# Nanobody design against a bacterial SDR family oxidoreductase

Target, a bacterial SDR family NAD(P)-dependent oxidoreductase (possibly one domain of it): MALFSGITALITSGTSGIGRVTAVTFAREGGNVVISGRRQAEGEKVVAEILAAGREHGIKARFVQGDITNEASVQAAVQAAVNISGTLDFAFNNAGIELAGVSLAE

Starting nanobody: EVQLVESGGGLVQAGGSLRLSCAASGSISSFNLMGWYRQAPGKQRVVVASISSGGGTFYSNSVKGRFTISRDNAKNTVYLQMNSLKPEDTAVYYCWLFSITAKIYWGQGTQVTVSS

Folding the sequences together gives this model.
């Protein structure tokens, strides 16, 4: 059983640097991942890497274009996490890892 | 480098309680996720619970409502309060830490045995 099985995380600025490595590692351990970033092409490339890393666990991943300092971009990222798994459990950002628990009460 | 030391395991009757502790030492980022998994002999590891440095928690369905995870960030210590213990909770419980640098650290484990 993978360490993050059943868990969905948002990794902000997840298309490069430490954010990208965190996203890939989380997926390798069975977590579902939403990443955010400015460039769609870079985001889609990293999503492919995330899916490859988590293939044996059947994880789901999405890229959401946007600046996380913008509330609309945050809402879009939260909605993407809810769409892929039904929940958003943790957010990895510059201020730390925070509880994000979001219901699908549509 | 990070070292994790678990304590608090033991033998307890079904229905009883135990509290596990895991102290982390070394070069620990302020942004991390800590948690527990367990492994019974001959079985795969099973997720138990996790907690972020910001206080967000996750519980597997098998322990939700019976186990509570908490942490003391000043001591870099995570706790697992295990109530209403069942024989199927018998396992070695391992602490882990996932840092924002994407490294995973593991403890040596502490044995929990629940007798019927």
């Amino acid at each position: 059983m993978a360490l993050f099985s059943g868990i969905t995380a948002l990794i902000t600025s997840g298309t490069s640097g430490i954010g990208r490595v965190t996203a890939v590692t989380f997926a390798r351990e069975g977590g579902n991942v939403v990443i955010s970033g400015r460039r769609q092409a870079e985001g889609e490339k990293v999503v492919a890497e995330i899916l490859a890393a988590g293939r044996e666990h059947g994880i789901k991943a999405r890229f959401v274009q946007g600046d996380i300092t913008n509330e609309a971009s945050v809402q879009a990222a939260v909605q993407a996490a809810v769409n892929i798994s039904g929940t958003l459990d943790f957010a990895f950002n510059n201020a730390g890892i925070e509880l994000a628990g979001v219901s699908l009460a549509e | 480098e990070v070292q994790l030391v678990e304590s608090g395991g033991g033998l307890v009757q079904a229905g009883g309680s135990l509290r596990l502790s895991c102290a982390a030492s070394g070069s620990i980022s302020s942004f991390n996720l800590m948690g527990w998994y367990r492994q019974a002999p001959g079985k795969q590891r099973v997720v138990v619970a996790s907690i972020s440095s910001g206080g967000g928690t996750f519980y597997s369905n098998s322990v939700k409502g019976r186990f509570t995870i908490s942490r003391d960030n000043a001591k870099n210590t995570v706790y697992l309060q295990m109530n209403s213990l069942k024989p199927e909770d018998t396992a070695v419980y391992y602490c882990w830490l996932f840092s924002i640098t994407a490294k995973i650290y593991w403890g040596q484990g502490t044995q929990v045995t629940v007798s019927s």

The site was largely hydrophobic. It took in the target's N-terminal residues Met1 to Ile7, a helical face carrying Ile18, Val21, Thr22, Thr25 and Glu29, and a strand bearing Phe90, Phe92 and Asn93. Residues are numbered sequentially along each chain, not by an antibody scheme. All structures and effects on binding described here were predicted computationally, not measured in a laboratory. Each variant was made from the running best and compared with it.

Variant 1. Ser52→Thr altered a CDR2 residue that lay against target Ile97. The score was about level, and the starting design remained the running best. Thr52 met target Phe90 instead, and binder Ala102 gained target Thr22, but binder Phe58 left Phe90 and binder Arg45 lost a hydrogen bond to target Met1. The gains and losses may have cancelled.

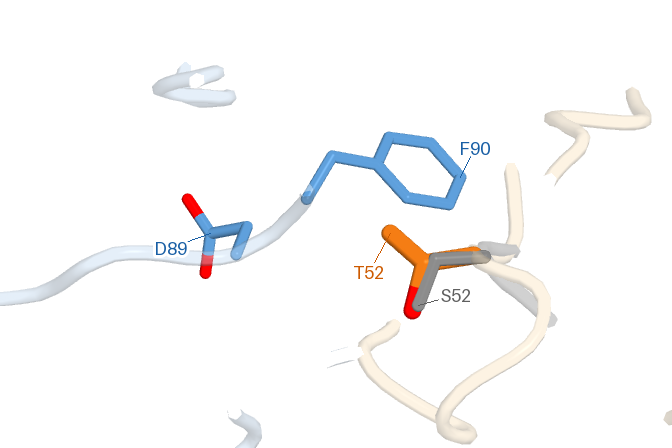
Ser52→Thr near target Asp89 and Phe90, with the old binder overlaid on the new pose; close-ups show the old side chain gray, the new one orange and target residues blue. Only one of the repeated predictions is pictured each time, with dashes for its possible hydrogen bonds; the description keeps to bonds found in a majority of the models.

Variant 2. In Thr57→Ala + Phe98→Asp, the CDR2 threonine had only grazed target Phe90 and Leu99, whereas the CDR3 phenylalanine had packed against target Phe4, Thr22, Thr25 and Phe92. The variant was inferior by the score, with no reliable pose. Burying a carboxylate in that mostly nonpolar patch was probably costly, though the changes were not separated.

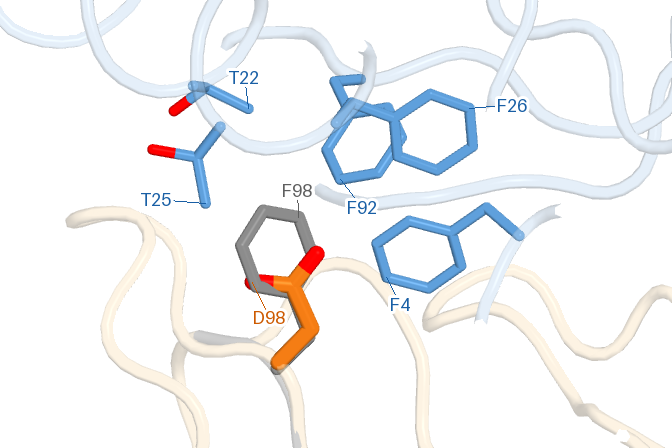
Phe98→Asp on the earlier pose, among target Phe4, Thr22, Thr25 and Phe92.

Variant 3. Ser52→Arg + Phe98→Leu replaced the serine beside target Ile97 and the ring between target Phe4 and Phe92. The score judged the pair inferior, and the binder could not be placed confidently. Leucine may have underfilled the ring's space, or the long, charged arginine may not have fitted.

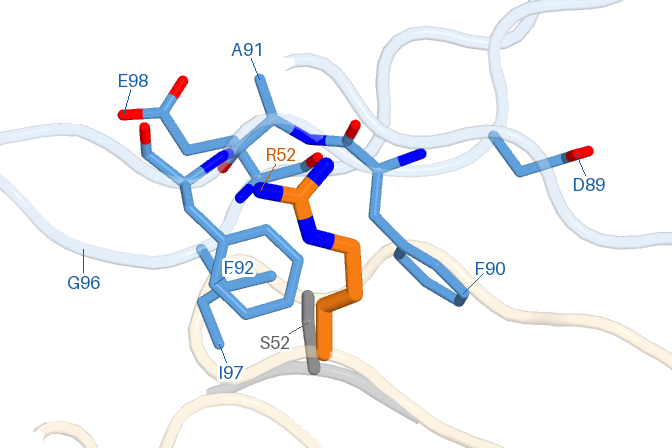
Ser52→Arg on the earlier pose, near target Phe90, Phe92 and Ile97.

Variant 4. Phe58→Met + Ile104→Asn involved a CDR2 ring resting on target Gly6, Ile7 and Phe90, and a CDR3 side chain against target Leu3 and Glu29. This variant scored as inferior and its pose was uncertain. Flexible methionine lacks a flat face, and polar asparagine suits a leucine neighbor poorly; either could have been responsible.

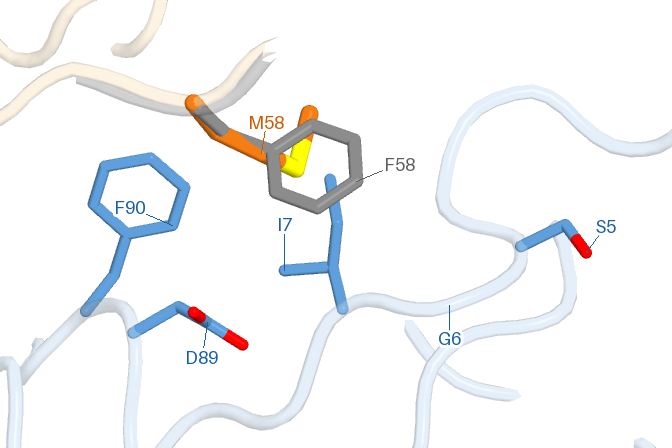
Phe58→Met on the earlier pose, beside target Gly6, Ile7 and Phe90.

Variant 5. Ile104→Tyr changed only the residue touching target Leu3 and Glu29. It proved inferior by the score and yielded no dependable pose. Taken with the asparagine variant, this suggested a preference for a compact aliphatic group here.

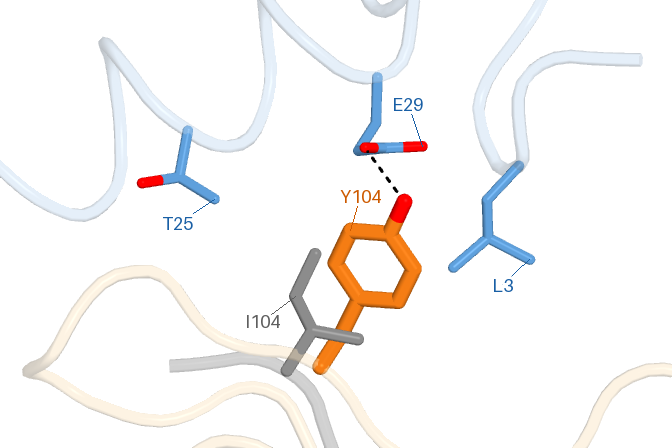
Ile104→Tyr beside target Leu3, Thr25 and Glu29.

Variant 6. Gly54→Ser + Phe98→Val changed a CDR2 glycine that brushed target Ile97, along with the ring that reached from the target's helix to its Phe92. The result was inferior by the score, without a trustworthy placement. Valine was probably too short to span that gap, although losing the glycine's flexibility could also have mattered.

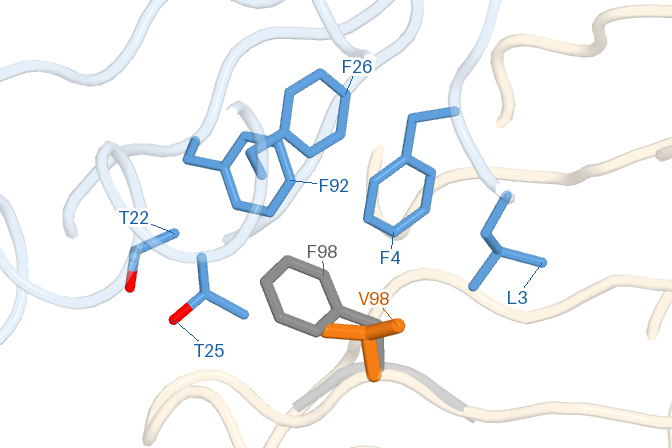
Phe98→Val on the earlier pose, among target Phe4, Thr22, Thr25 and Phe92.

Variant 7. In Leu33→Gln + Gly56→Leu, the CDR1 leucine had packed against target Phe90, and the CDR2 glycine had skimmed target Phe90 and Leu99. The score rated the variant inferior, and no firm pose emerged. A polar amide among aromatic rings, or new bulk in the CDR2 turn, might explain it.

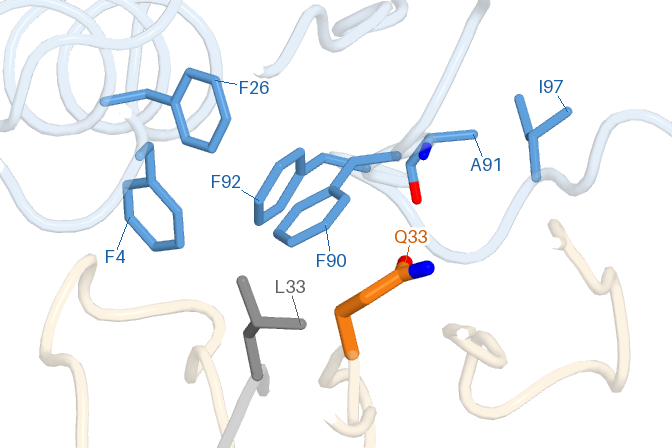
Leu33→Gln near target Phe4, Phe90 and Phe92.

Variant 8. Thr57→His + Ile100→Arg replaced two marginal contacts, the threonine's with target Phe90 and Leu99 and the CDR3 isoleucine's with target Ile18 and Thr22. The pair was far superior by the score and became the running best. Arg100 hydrogen-bonded to the backbone of target Asn93, while His57 only grazed Phe90. Binder Asn32 and Leu33 gained target Phe92, and Ala102 gained target Thr22; binder Phe31 left target Ala95 and Gly96, and Arg45 lost a hydrogen bond to target Met1. Arginine's long reach may have anchored CDR3, but neither change was tested alone.

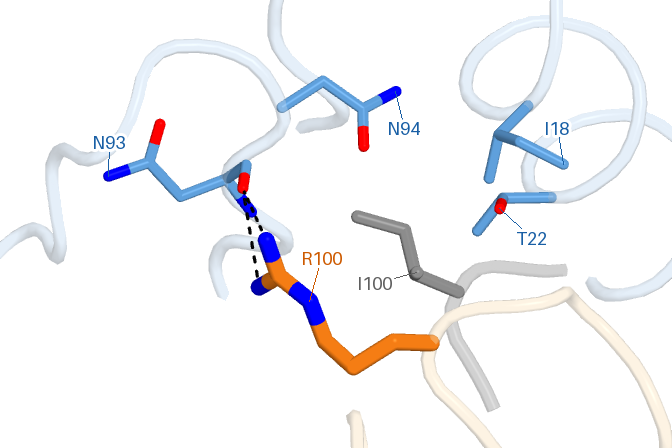
Ile100→Arg near target Ile18, Thr22, Asn93 and Asn94.

Variant 9. His57→Thr + Thr101→Ser restored the original residue 57, where histidine had lightly touched target Phe90, and trimmed a CDR3 residue just reaching target Ile18. By the score this was far inferior. Both new residues still made only faint contact, but the Arg100 hydrogen bond and the packing of binder Asn32 on target Phe92 disappeared. Arg100 was therefore not sufficient, and His57 or Thr101 may have supported the pose indirectly.

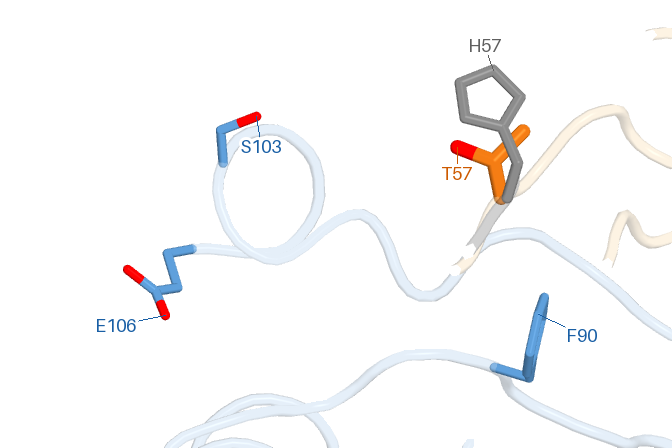
His57→Thr near target Phe90, Ser103 and Glu106.

Variant 10. Gly54→Lys + Phe98→Asp altered a glycine now without steady target contact and the ring still set against target Phe4, Thr22, Thr25 and Phe92. The variant came out far inferior by the score, with no credible pose. A buried aspartate was again the likelier cause, though lysine may have contributed.

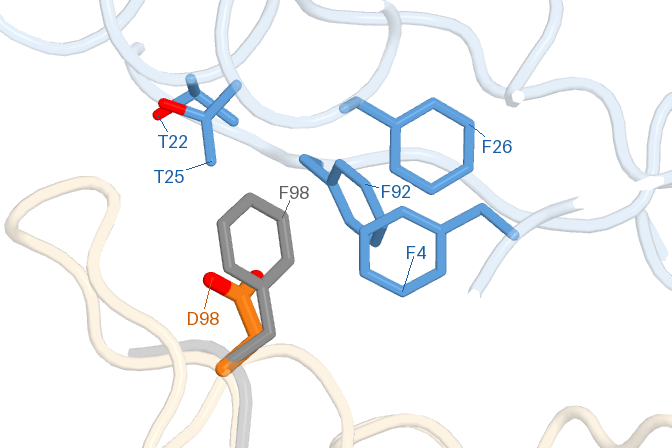
Phe98→Asp on the earlier pose, with target Phe4, Thr22, Phe26 and Phe92.

Variant 11. Leu33→Ala shortened a side chain that by now touched target Phe4, Phe90 and Phe92. It was superior by the score and was carried forward. Ala33 kept only Phe92, and binder Phe58 lost Phe90. Since the contacts became fewer, they did not explain the gain; perhaps leucine had crowded the target's rings.

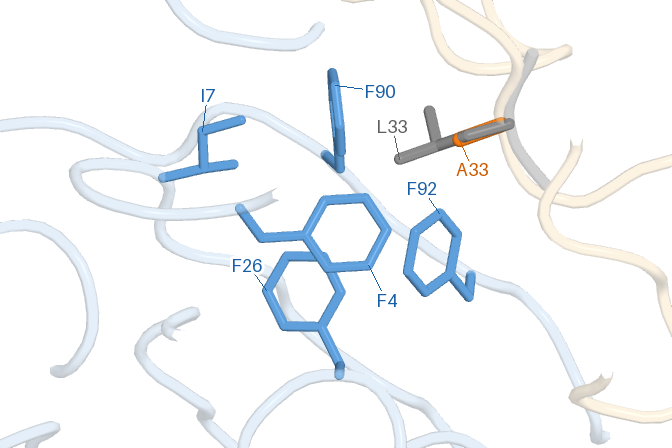
Leu33→Ala facing target Phe4, Phe90 and Phe92.

Variant 12. Asn32→Asp + Ala33→Gly changed both CDR1 residues lying on target Phe92. The score found this far inferior, and the pose became unreliable. A negative charge beside the ring, the loss of alanine's methyl group or a looser backbone could each have been at fault.

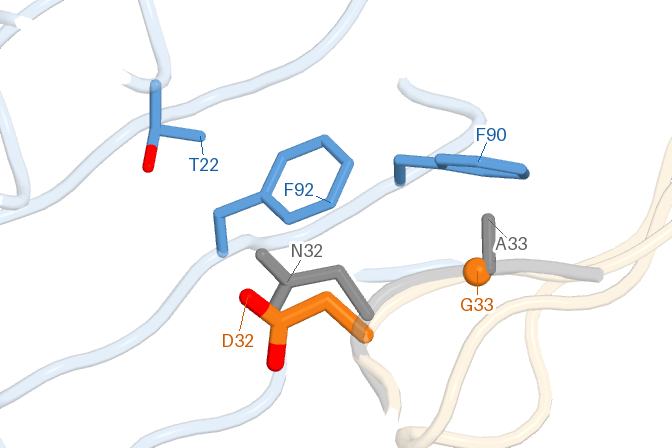
Asn32→Asp + Ala33→Gly near target Phe90 and Phe92.

Variant 13. Trp96→Met replaced the CDR3 indole covering target Leu3 and Phe4. The variant was inferior by the score. Met96 retained only Phe4. Binder Tyr37 packed against Leu3 and hydrogen-bonded to its backbone, while binder Val47 lost target Met1. That rearrangement apparently could not make up for the broad indole surface.

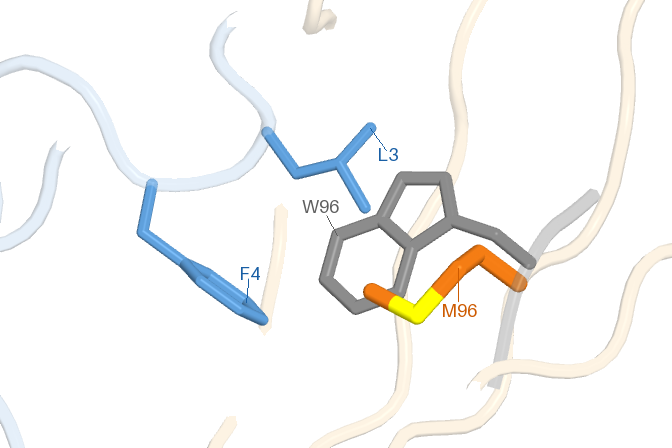
Trp96→Met beside target Leu3 and Phe4.

Variant 14. In Phe58→Glu + Ile104→Phe, the old phenylalanine had touched target Ile7, and the isoleucine target Leu3, Thr25 and Glu29. A far inferior score followed, with no confident placement. Glutamate may have been repelled by nearby target Asp89, and a ring at 104 may have fitted poorly, as tyrosine seemed to.

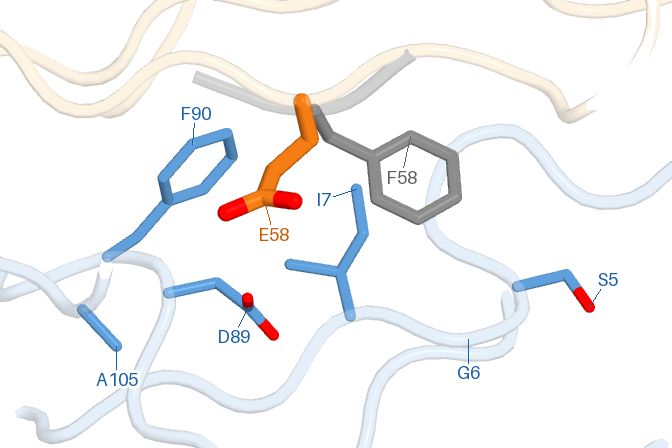
Phe58→Glu on the earlier pose, near target Ile7, Asp89 and Phe90.

Variant 15. Ile51→Trp enlarged a CDR2 residue that scarcely reached target Phe90. It was far inferior by the score. Trp51 made no more contact than isoleucine, and binder Phe98 even gained target Phe26, so the contacts offered no explanation. This position usually faces a nanobody's core, where tryptophan could have distorted the loop.

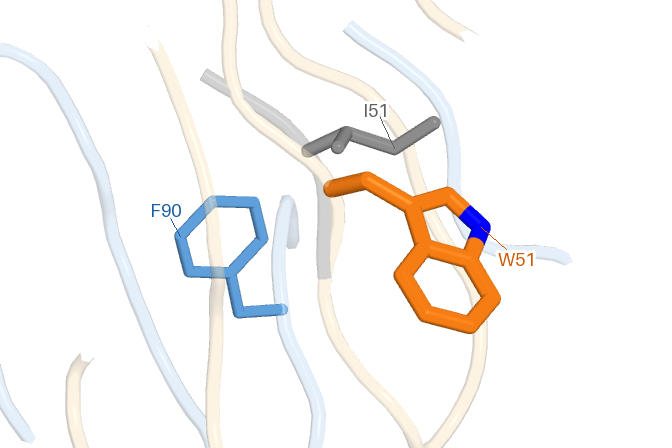
Ile51→Trp near target Phe90.

Variant 16. Ser52→Thr + Phe58→His changed CDR2 residues then resting on target Phe90 and Ile7, respectively. The score placed the pair as superior, and it became the running best. Thr52 touched both Phe90 and Phe92 of the target, and His58 both Ile7 and Phe90. An added methyl group and a smaller, more polar ring may have fitted around Phe90 more closely. Threonine alone had been neutral in variant 1, but in a different background, so the credit could not be divided.

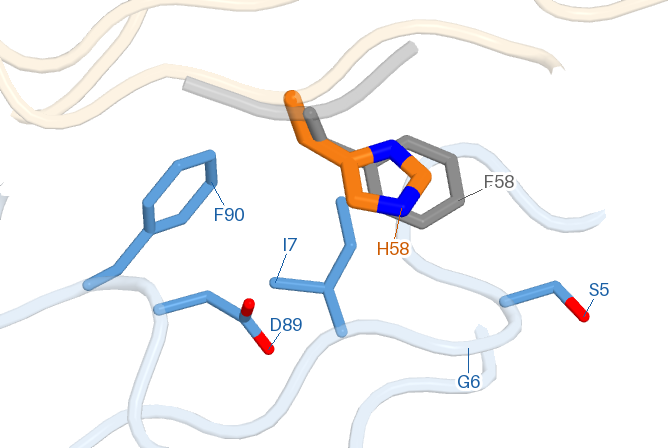
Phe58→His beside target Ile7, Asp89 and Phe90.

Variant 17. Ala102→Leu added bulk where CDR3 met target Val21 and Thr22. This scored as far inferior and left the pose in doubt. The loop probably lay too close to the helix to admit a leucine.

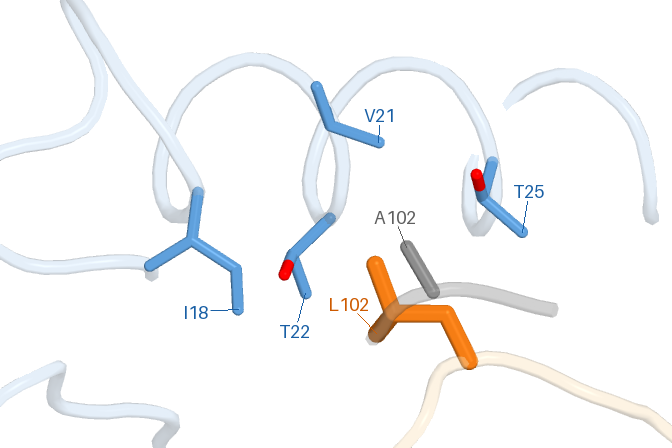
Ala102→Leu facing target Ile18, Val21, Thr22 and Thr25.

Variant 18. Thr52→Ile + His58→Arg replaced the threonine on target Phe90 and Phe92 and the histidine on target Ile7 and Phe90. The outcome was far inferior by the score. Ile52 lost Phe92, although Arg58 kept both contacts and added a salt bridge to target Asp89, and binder Phe98 gained target Phe26. The contacts explained little; the larger side chains may have disturbed the fit by more than the salt bridge repaid.

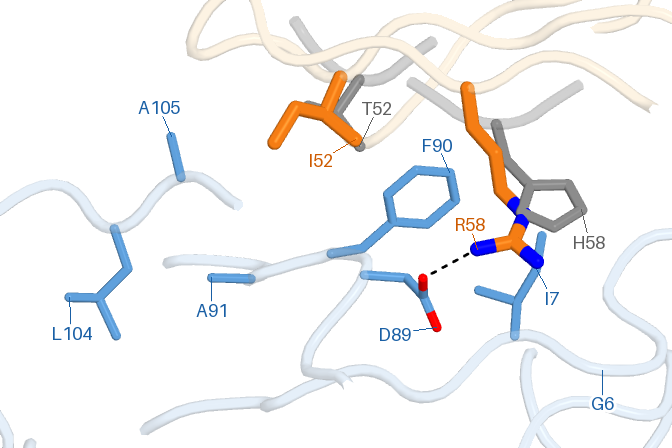
Thr52→Ile + His58→Arg near target Ile7, Asp89 and Phe90.

Variant 19. Phe98→Asn changed only the ring packed against target Phe4, Thr22, Thr25 and Phe92. The score marked it far inferior, and no settled pose was found. This single change showed the position's importance directly. With the aspartate, leucine and valine variants, it suggested that the patch needed a large aromatic group.

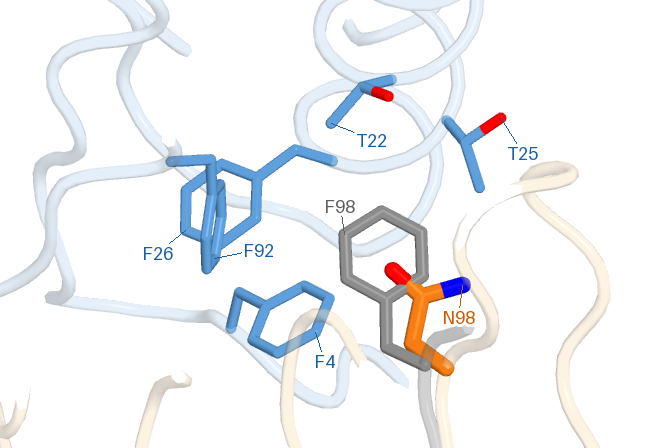
Phe98→Asn on the earlier pose, among target Phe4, Thr22, Thr25 and Phe92.

The best design overall was variant 16, carrying Leu33→Ala + Ser52→Thr + Thr57→His + Phe58→His + Ile100→Arg. It was far superior to the start by the score, and its interface was predicted with confidence.

Final nanobody: EVQLVESGGGLVQAGGSLRLSCAASGSISSFNAMGWYRQAPGKQRVVVASITSGGGHHYSNSVKGRFTISRDNAKNTVYLQMNSLKPEDTAVYYCWLFSRTAKIYWGQGTQVTVSS

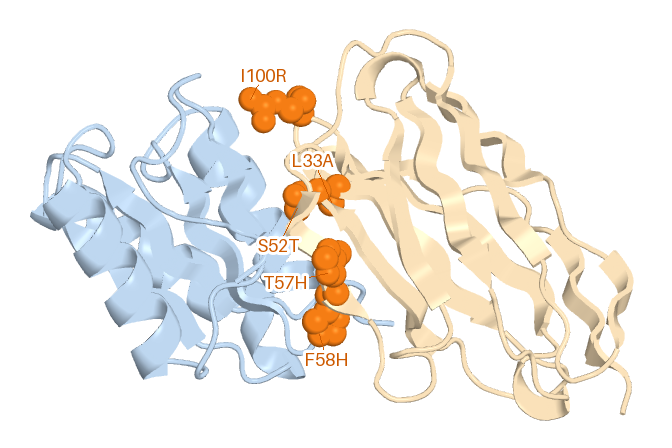
The final complex, with the target pale blue, the binder pale orange and side chains that differ from the start as orange spheres.

For this target, the predictions favored a hydrophobic CDR3 core: an aromatic ring at 98 between target Phe4, Phe92 and the helix, tryptophan at 96 over target Leu3 and Phe4, isoleucine at 104, and a small residue at 102 against the helix. Framework Tyr37, Arg45, Val47 and Trp106 covered the target's Met1 and Leu3. Around target Phe90 and Phe92, modest side chains were preferred, namely the binder's Asn32, Ala33, Thr52 and His58. Arg100 reached the backbone of target Asn93, and was favored in the company of His57 and Thr101.

The predictions disfavored smaller or polar residues at 98, methionine at 96, rings at 104, and added bulk at 51 or 102. Charged residues at 32, 52, 54 and 58 also fared poorly, though only in paired changes. Extra contacts, even a salt bridge, did not ensure better predicted binding.